# Fitting a minibinder to a bacterial GCM domain-containing protein

The surface our binder covers is a mostly helical face of a bacterial GCM domain-containing protein, where aromatic and aliphatic side chains lie among charged ones. The 86-residue minibinder meets it mainly with helices 3 and 4.

Target sequence: MRNFTDLNAWKEAHRLVLFIYRITKDFPREELFGLVNQLRRAVISITSNIAEGFSRSSYKEKSQFYSMALGSLTEVQNQLIVSRDLGYITKKDFEELEDITITVSKLLNGLIKKSKTMIHNS

Starting binder: PPKFKKPTKEDKQEFFNAALEQGLTKEQAQEFVDAAVEALEQNADFIDALSSGIGLFVELSEKYNISPEALQKIFSAFYMLAMKLQ

Folding the sequences together gives this model.
């Protein structure tokens, strides 16, 4: 791997970023500085923390940043439920987003586990 | 909180070249550079800068019909730039 964009976790989180930016364009204008801003900021925190973790040489730091990405993913999952229940996103789009969040969660947990193993073996 | 360091001519050229590699014209690539610089200048917070820049890039990608794959590479270059300058 030469770059954080080669990580499957980053690639899947990036798909989530693009999807969220697309669907939030259609949210009511009164949500621009509320739910839209919160969703966009939270999903960018996922990709940002993955990139940061990848760039760190310390496995302790890698694990910490990847765990922060997982926390940001949980925030996105919560905000997506709220958006669905407020009627801002369709059931079909919610299910697609949910599937992507589950995939990102699995890949992040894999990175965290690997990083923690490397702390123990270093 | 500290502001981003000012991008050098070399930093801007590197990002410009990353955009050209995705098949953008010189004029299009310059707009992406200008958007990246604006996002970094207007925001001291790292996540706010990334969110602002990505939002501008999505708008430009729709304007110029830039593929999601190409946009991903441009996002990658922007993340690298922002991390370097924070």
């Amino acid at each position: 791997m030469r770059n954080f964009t080669d990580l499957n976790a980053w690639k899947e989180a990036h798909r989530l970023v693009l999807f969220i930016y697309r669907i939030t364009k259609d949210f009511p204008r009164e949500e621009l500085f509320g739910l839209v801003n919160q969703l966009r900021r939270a999903v960018i925190s996922i990709t940002s923390n993955i990139a940061e973790g990848f760039s760190r040489s310390s496995y302790k730091e890698k694990s910490q940043f990847y765990s922060m990405a997982l926390g940001s993913l949980t925030e996105v999952q919560n905000q997506l439920i709220v958006s669905r229940d407020l009627g801002y996103i369709t059931k079909k789009d919610f299910e697609e987003l949910e599937d992507i969040t589950i995939t990102v969660s699995k890949l992040l947990n894999g990175l965290i586990k690997k990083s923690k193993t490397m702390i123990h073996n270093s | 909180p500290p502001k981003f360091k000012k991008p050098t001519k070399e930093d801007k050229q590197e990002f410009f070249n990353a955009a050209l590699e995705q098949g953008l014209t010189k004029e299009q690539a310059q707009e992406f550079v200008d958007a990246a610089v604006e996002a970094l200048e207007q925001n001291a917070d790292f996540i706010d800068a990334l969110s602002s820049g990505i939002g501008l890039f999505v708008e430009l990608s729709e304007k110029y019909n830039i593929s999601p794959e190409a946009l991903q590479k441009i996002f990658s270059a922007f993340y690298m730039l922002a991390m370097k300058l924070q």

Binder helix 3 lies against target Y21, K25, R41 and I44, while helix 4 covers target F4, W10, H14, L18 and T47. Nothing here is measured; structures and binding effects alike are computational predictions. Each design is made from, and compared with, the incumbent, the best design so far.

## Design 1: S51P/Y79I/Q86R

Binder S51 hydrogen-bonds to target Y21, binder Y79 contacts target F4, W10 and T47, and the binder's terminal Q86 grazes target E52. Is S51P/Y79I/Q86R worth pursuing?

Prediction: No, it binds worse.

No reliable pose emerges, so contacts cannot explain the loss. Proline may disturb helix 3, since it lacks a backbone amide hydrogen.

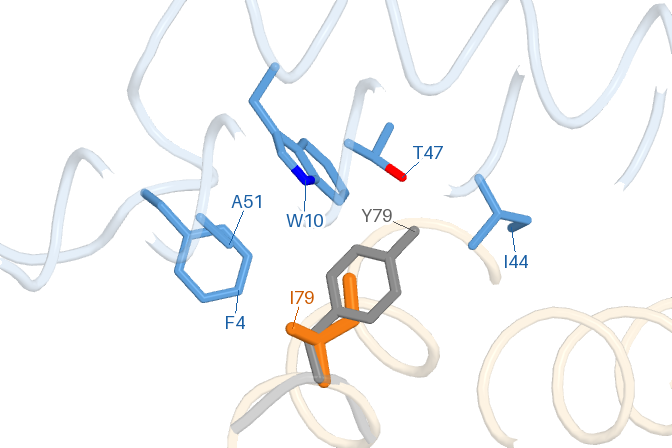
Y79I, with the old side chain gray, the new one orange, and target F4, W10 and T47 blue. Throughout, dashed lines are the polar contacts of just the one model drawn; the text counts only contacts that most of the models share.

## Design 2: P68D

Binder P68, in helix 4, only brushes target L18. Briefly, what does P68D do for binding?

Prediction: It improves it greatly.

D68 rests against target L18 and forms a salt bridge with target R22. That charge pairing probably drives the gain, though removing proline may also help. This becomes the incumbent.

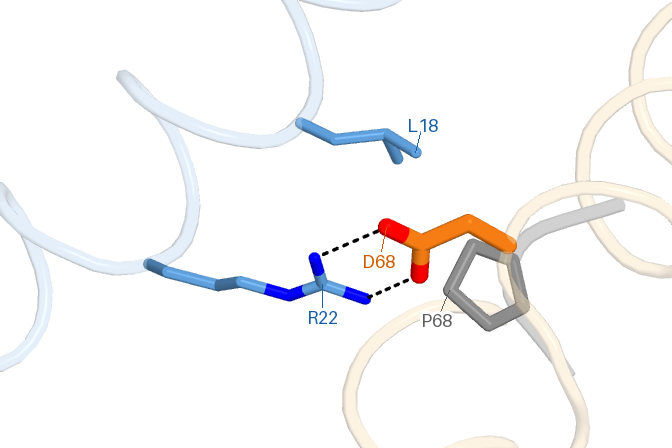
P68D beside target L18 and R22.

## Design 3: S51D/E59K/Q72A

Binder S51 bonds to target Y21, binder E59 pairs with target K25, and binder Q72 lies against target W10 and H14. How does S51D/E59K/Q72A look?

Prediction: Poor; binding deteriorates.

D51 keeps a hydrogen bond to target Y21 but loses the backbone one, while A72 makes a backbone bond to target H14. K59 loses the salt bridge, and binder D68 slips off target L18. These losses plausibly outweigh the new bond.

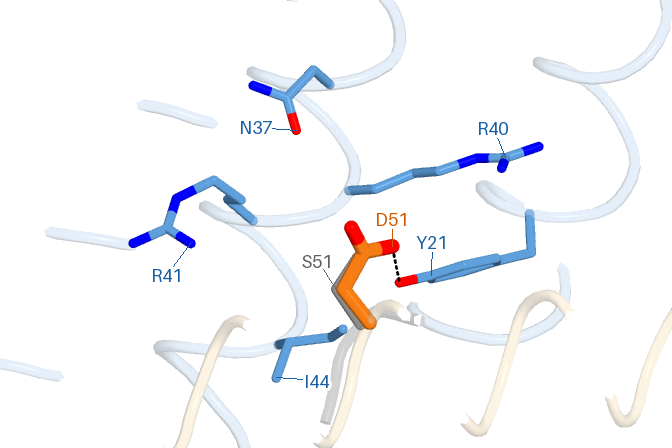
S51D among target Y21, R40 and R41.

## Design 4: E59L/Q86R

Binder E59 bridges to target K25, while binder Q86 has no lasting partner. How would E59L/Q86R change engagement with the target?

Prediction: It strengthens engagement.

L59 scarcely reaches target K25, but R86 pairs with target E52, despite the like charge of target R56 nearby. The new salt bridge may be worth more than the old. Both edits carry forward.

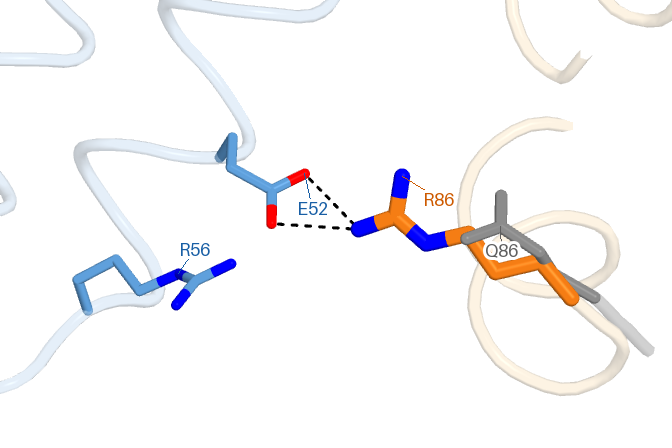
Q86R near target E52 and R56.

## Design 5: I47V/L71Y/R86A

Binder I47 leans on target R41, binder L71 skims target L18, and binder R86 pairs with target E52. How would you characterise the effect of I47V/L71Y/R86A?

Prediction: Very unfavourable; binding suffers badly.

The binder cannot be placed with confidence, so the cause is uncertain. Alanine cannot keep the salt bridge, and tyrosine may crowd helix 4.

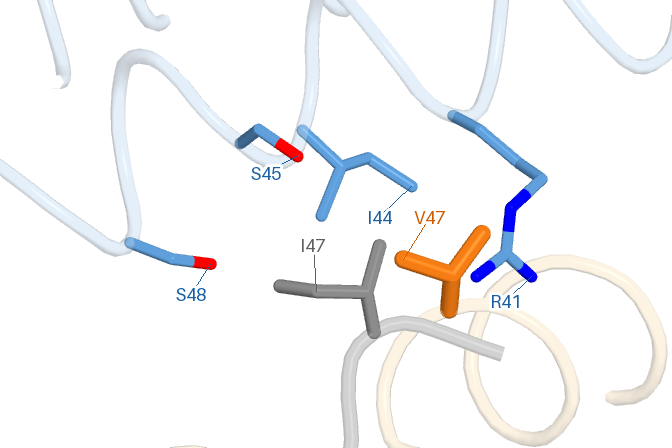
I47V beside target R41, I44, S45 and S48.

## Design 6: F75S/Y79K

In helix 4, F75 covers target H14 and L18, while Y79 contacts target F4, S48, A51 and E52. Is F75S/Y79K worth pursuing?

Prediction: No, it binds far worse.

There is no trustworthy pose to inspect. Trading two aromatic rings for a small polar group and a charge probably strips away hydrophobic packing.

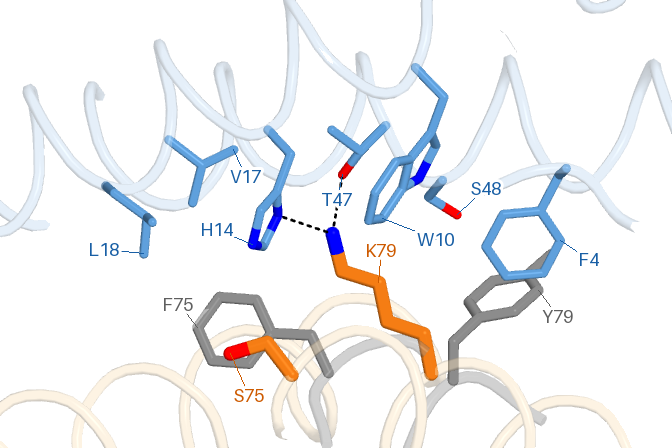
F75S/Y79K facing target F4, W10, H14 and L18.

## Design 7: S51I/I54A/Q72H

Binder S51 bonds to target Y21, binder I54 sits against target Y21 and I44, and binder Q72 meets target W10 and H14. Briefly: S51I/I54A/Q72H and binding?

Prediction: The edits impair it.

I51 adds packing against target R41 and I44, and H72 keeps glutamine's partners. However, A54 no longer reaches target I44, and the serine hydroxyl is gone; either could account for the decline.

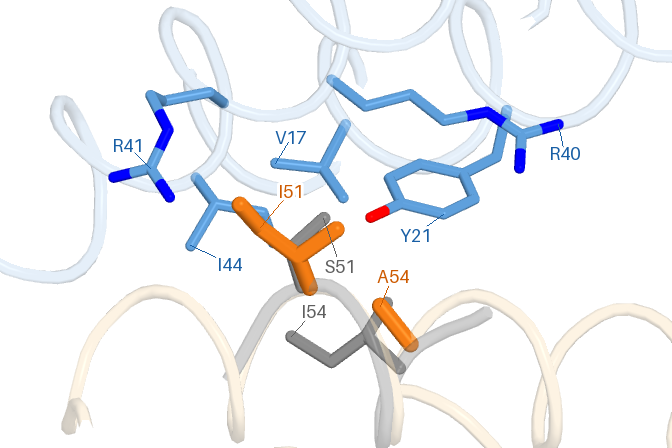
S51I/I54A against target Y21, R41 and I44.

## Design 8: L59E/Q72G/S76G

Binder L59 grazes target K25, binder Q72 rests on target W10 and H14, and binder S76 brushes target N3, F4 and T5. How does L59E/Q72G/S76G look?

Prediction: Promising; binding improves.

E59 restores the bridge to target K25, and G72 makes a backbone hydrogen bond to target H14. Binder K73 now reaches target T5 and D6, and binder F75 reaches target W10. Glycine usually costs helix stability, but here it may let helix 4 settle closer. This is the new incumbent.

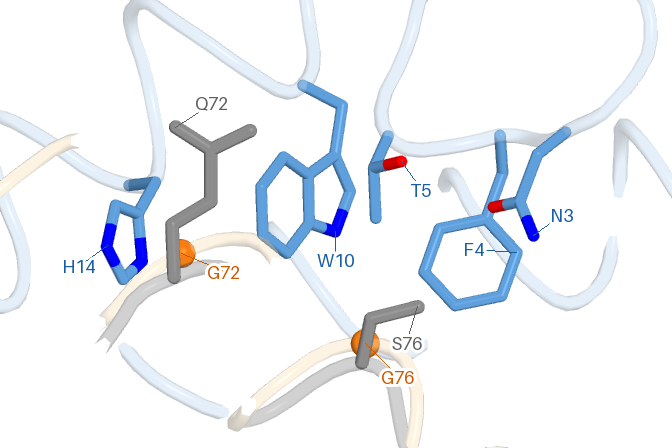
Q72G/S76G beside target F4, T5, W10 and H14.

## Design 9: I54W/G72S

Binder I54 contacts target Y21 and I44, and binder G72 bonds to target H14. How would I54W/G72S change engagement?

Prediction: It weakens engagement sharply.

W54 adds target V17, but S72 loses the backbone bond, and binder K73 and F75 give up their recent gains. The extra bulk at either position may prop the surfaces apart.

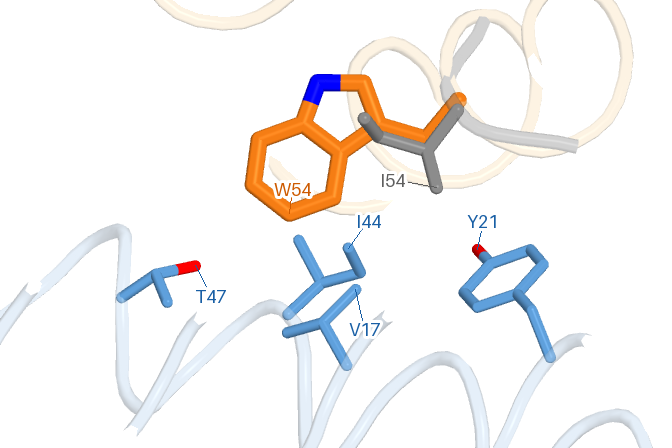
I54W among target V17, Y21, I44 and T47.

## Design 10: S51T/D68L/G76S

Binder S51 bonds to target Y21, binder D68 engages target L18 and R22, and binder G76 skims target F4 and T5. How would you characterise S51T/D68L/G76S?

Prediction: Strongly unfavourable; binding suffers.

T51 meets target R40 but keeps only the backbone bond to target Y21. S76 contacts target F4 as binder M80 lets go. L68 retains target L18 but cannot pair with target R22, a likely major cost given design 2.

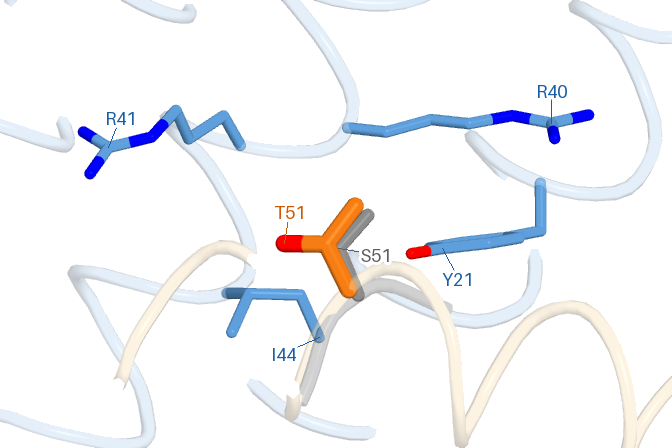
S51T near target Y21, R40, R41 and I44.

## Design 11: I47F/E59R

In helix 3, I47 lies on target R41 and E59 pairs with target K25. Is I47F/E59R worth pursuing?

Prediction: No, it binds much worse.

F47 spreads across target R41, S45 and S48, while R59 finds no stable partner. Crowding by the ring or repulsion from target K25 could be responsible.

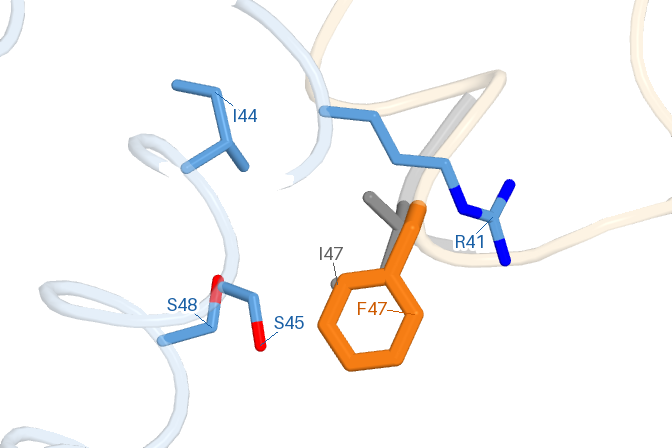
I47F against target R41, S45 and S48.

## Design 12: L50S

Binder L50, in helix 3, presses against target I44. Briefly, what does L50S do for binding?

Prediction: It impairs it.

S50 only grazes target I44 and S48, and binder Y79 shifts toward target W10 and T47. This lone edit suggests that target I44 needs a sizeable nonpolar neighbour.

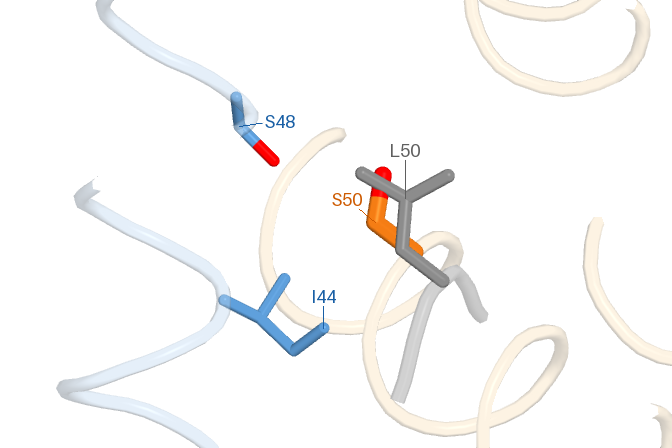
L50S beside target I44 and S48.

## Design 13: S51L/G55L/G76W

Binder S51 bonds to target Y21, which binder G55 just brushes; binder G76 skims target F4 and T5. How does S51L/G55L/G76W look?

Prediction: Very poor; binding deteriorates steeply.

L51 meets target R40, L55 meets target Y21, and W76 reaches target W10, A51 and F54. Yet polar links from binder positions 51, 59 and 73 vanish. Large side chains may be wedging open a close fit.

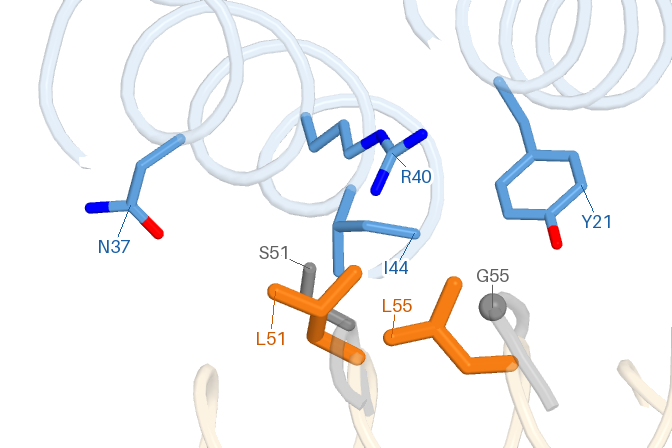
S51L/G55L near target Y21, R40 and I44.

## Design 14: L56K/K73N

Binder L56 makes no consistent target contact, while binder K73 bonds to target T5 and pairs with target D6. How would L56K/K73N change engagement?

Prediction: It leaves engagement about unchanged.

Neither new residue holds the target, and binder E59 loses its bridge to target K25. These polar contacts seem to contribute little, perhaps because water competes for them. The incumbent stays.

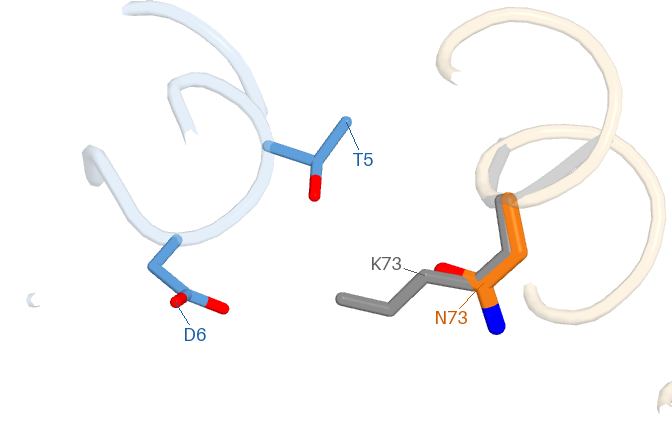
K73N beside target T5 and D6.

## Design 15: I54M/Y79I

Binder I54 touches target Y21 and I44; binder Y79 contacts target F4, S48, A51 and E52. How would you characterise I54M/Y79I?

Prediction: Favourable; binding improves.

M54 spans target V17, L18, Y21 and I44, and binder F75 gains target I44, while I79 keeps only target F4. Flexible methionine plausibly fills this hydrophobic patch better, though neither edit is tested alone. Both carry forward. With Y79I and Q86R now in the incumbent, S51P looks the likeliest liability in design 1.

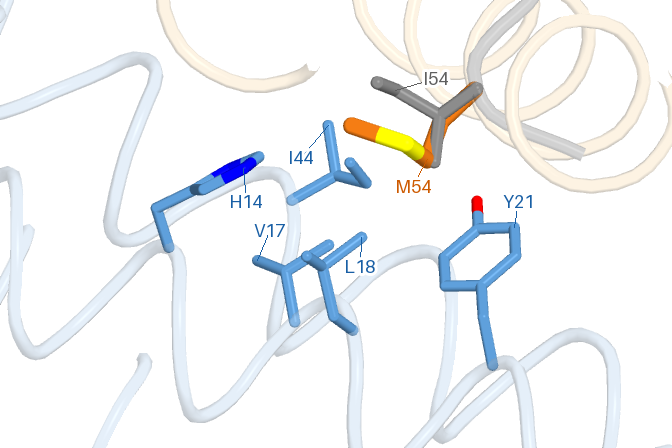
I54M among target V17, L18, Y21 and I44.

## Design 16: S51E/M54F/M83K

Binder S51 bonds to target Y21, binder M54 covers target V17, L18, Y21 and I44, and binder M83 grazes target E52 and S55. Is S51E/M54F/M83K worth pursuing?

Prediction: No, it binds worse.

Binder F54 adds target H14, K83 pairs with target E52, and E51 meets target R40 while keeping only the backbone bond to target Y21. Binder E59, L71 and F75 lose target K25, L18 and H14 respectively, so the rigid ring may displace its neighbours.

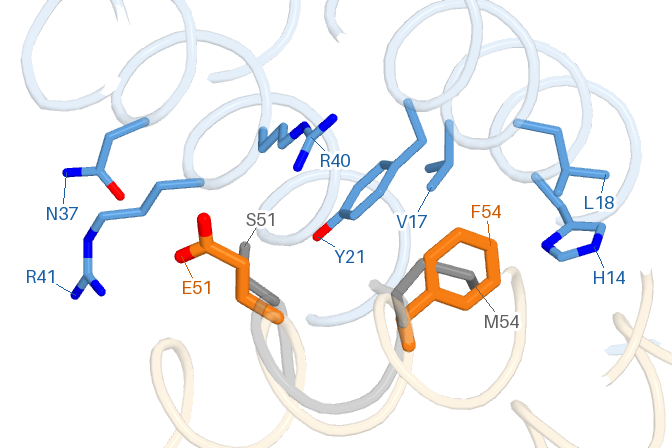
S51E/M54F facing target H14, L18, Y21 and R40.

## Design 17: L50A/V58A

Along helix 3, L50 rests on target I44 and V58 on target Y21. Briefly: L50A/V58A and binding?

Prediction: The edits impair it.

A50 scarcely reaches target I44 and S48, A58 loses contact, and binder G72 loses its bond to target H14. Alanine is probably too short to maintain the packing.

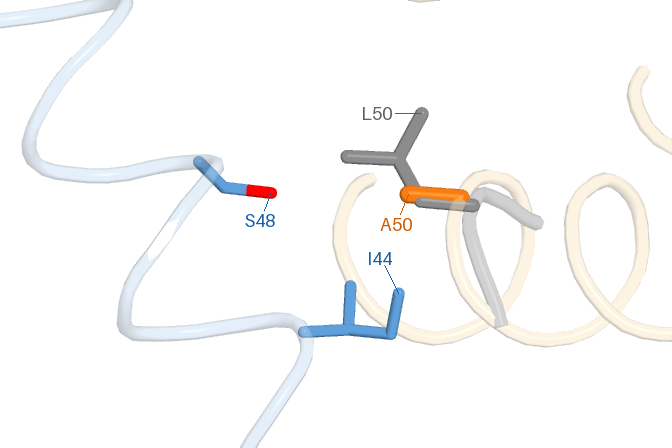
L50A near target I44 and S48.

## What this target wants

Design 15 is the overall best, with a confidently modelled interface and far better predicted binding than the start. It carries I54M/P68D/Q72G/S76G/Y79I/Q86R.

Final binder: PPKFKKPTKEDKQEFFNAALEQGLTKEQAQEFVDAAVEALEQNADFIDALSSGMGLFVELSEKYNISDEALGKIFGAFIMLAMKLR

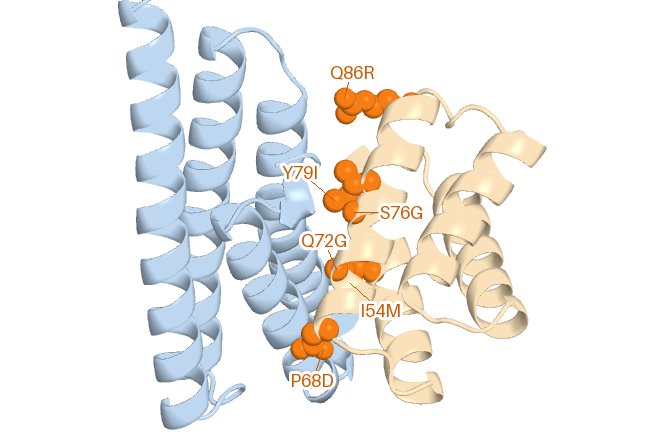
The final complex, with the target pale blue, the binder pale orange and side chains that differ from the start as orange spheres.

The predictions favor a hydrophobic centre of well-matched size. Binder L50, M54 and V58 cover the patch around target Y21 and I44, binder F75 lays a ring against target W10, H14 and I44, and binder I79 and M80 cover target F4. Glycines at binder positions 72 and 76 appear to allow a close approach. Serine remains the choice at binder position 51, bonding to target Y21, although every replacement comes with other edits.

Among charges, the clearest preference is aspartate at binder position 68, opposite target R22. Binder R86 facing target E52 may help too. Binder D45 and D48 pair with target R41, and binder E62 with target K25, but these go untested, while the bridges from binder E59 and K73 seem dispensable.

The predictions disfavor shrinking the central nonpolar side chains or making them polar, and they count against designs with a large ring at binder position 47, 54, 71 or 76, a positive charge at 59, or proline at 51. Added contacts seem to help only when the neighbouring residues can stay seated.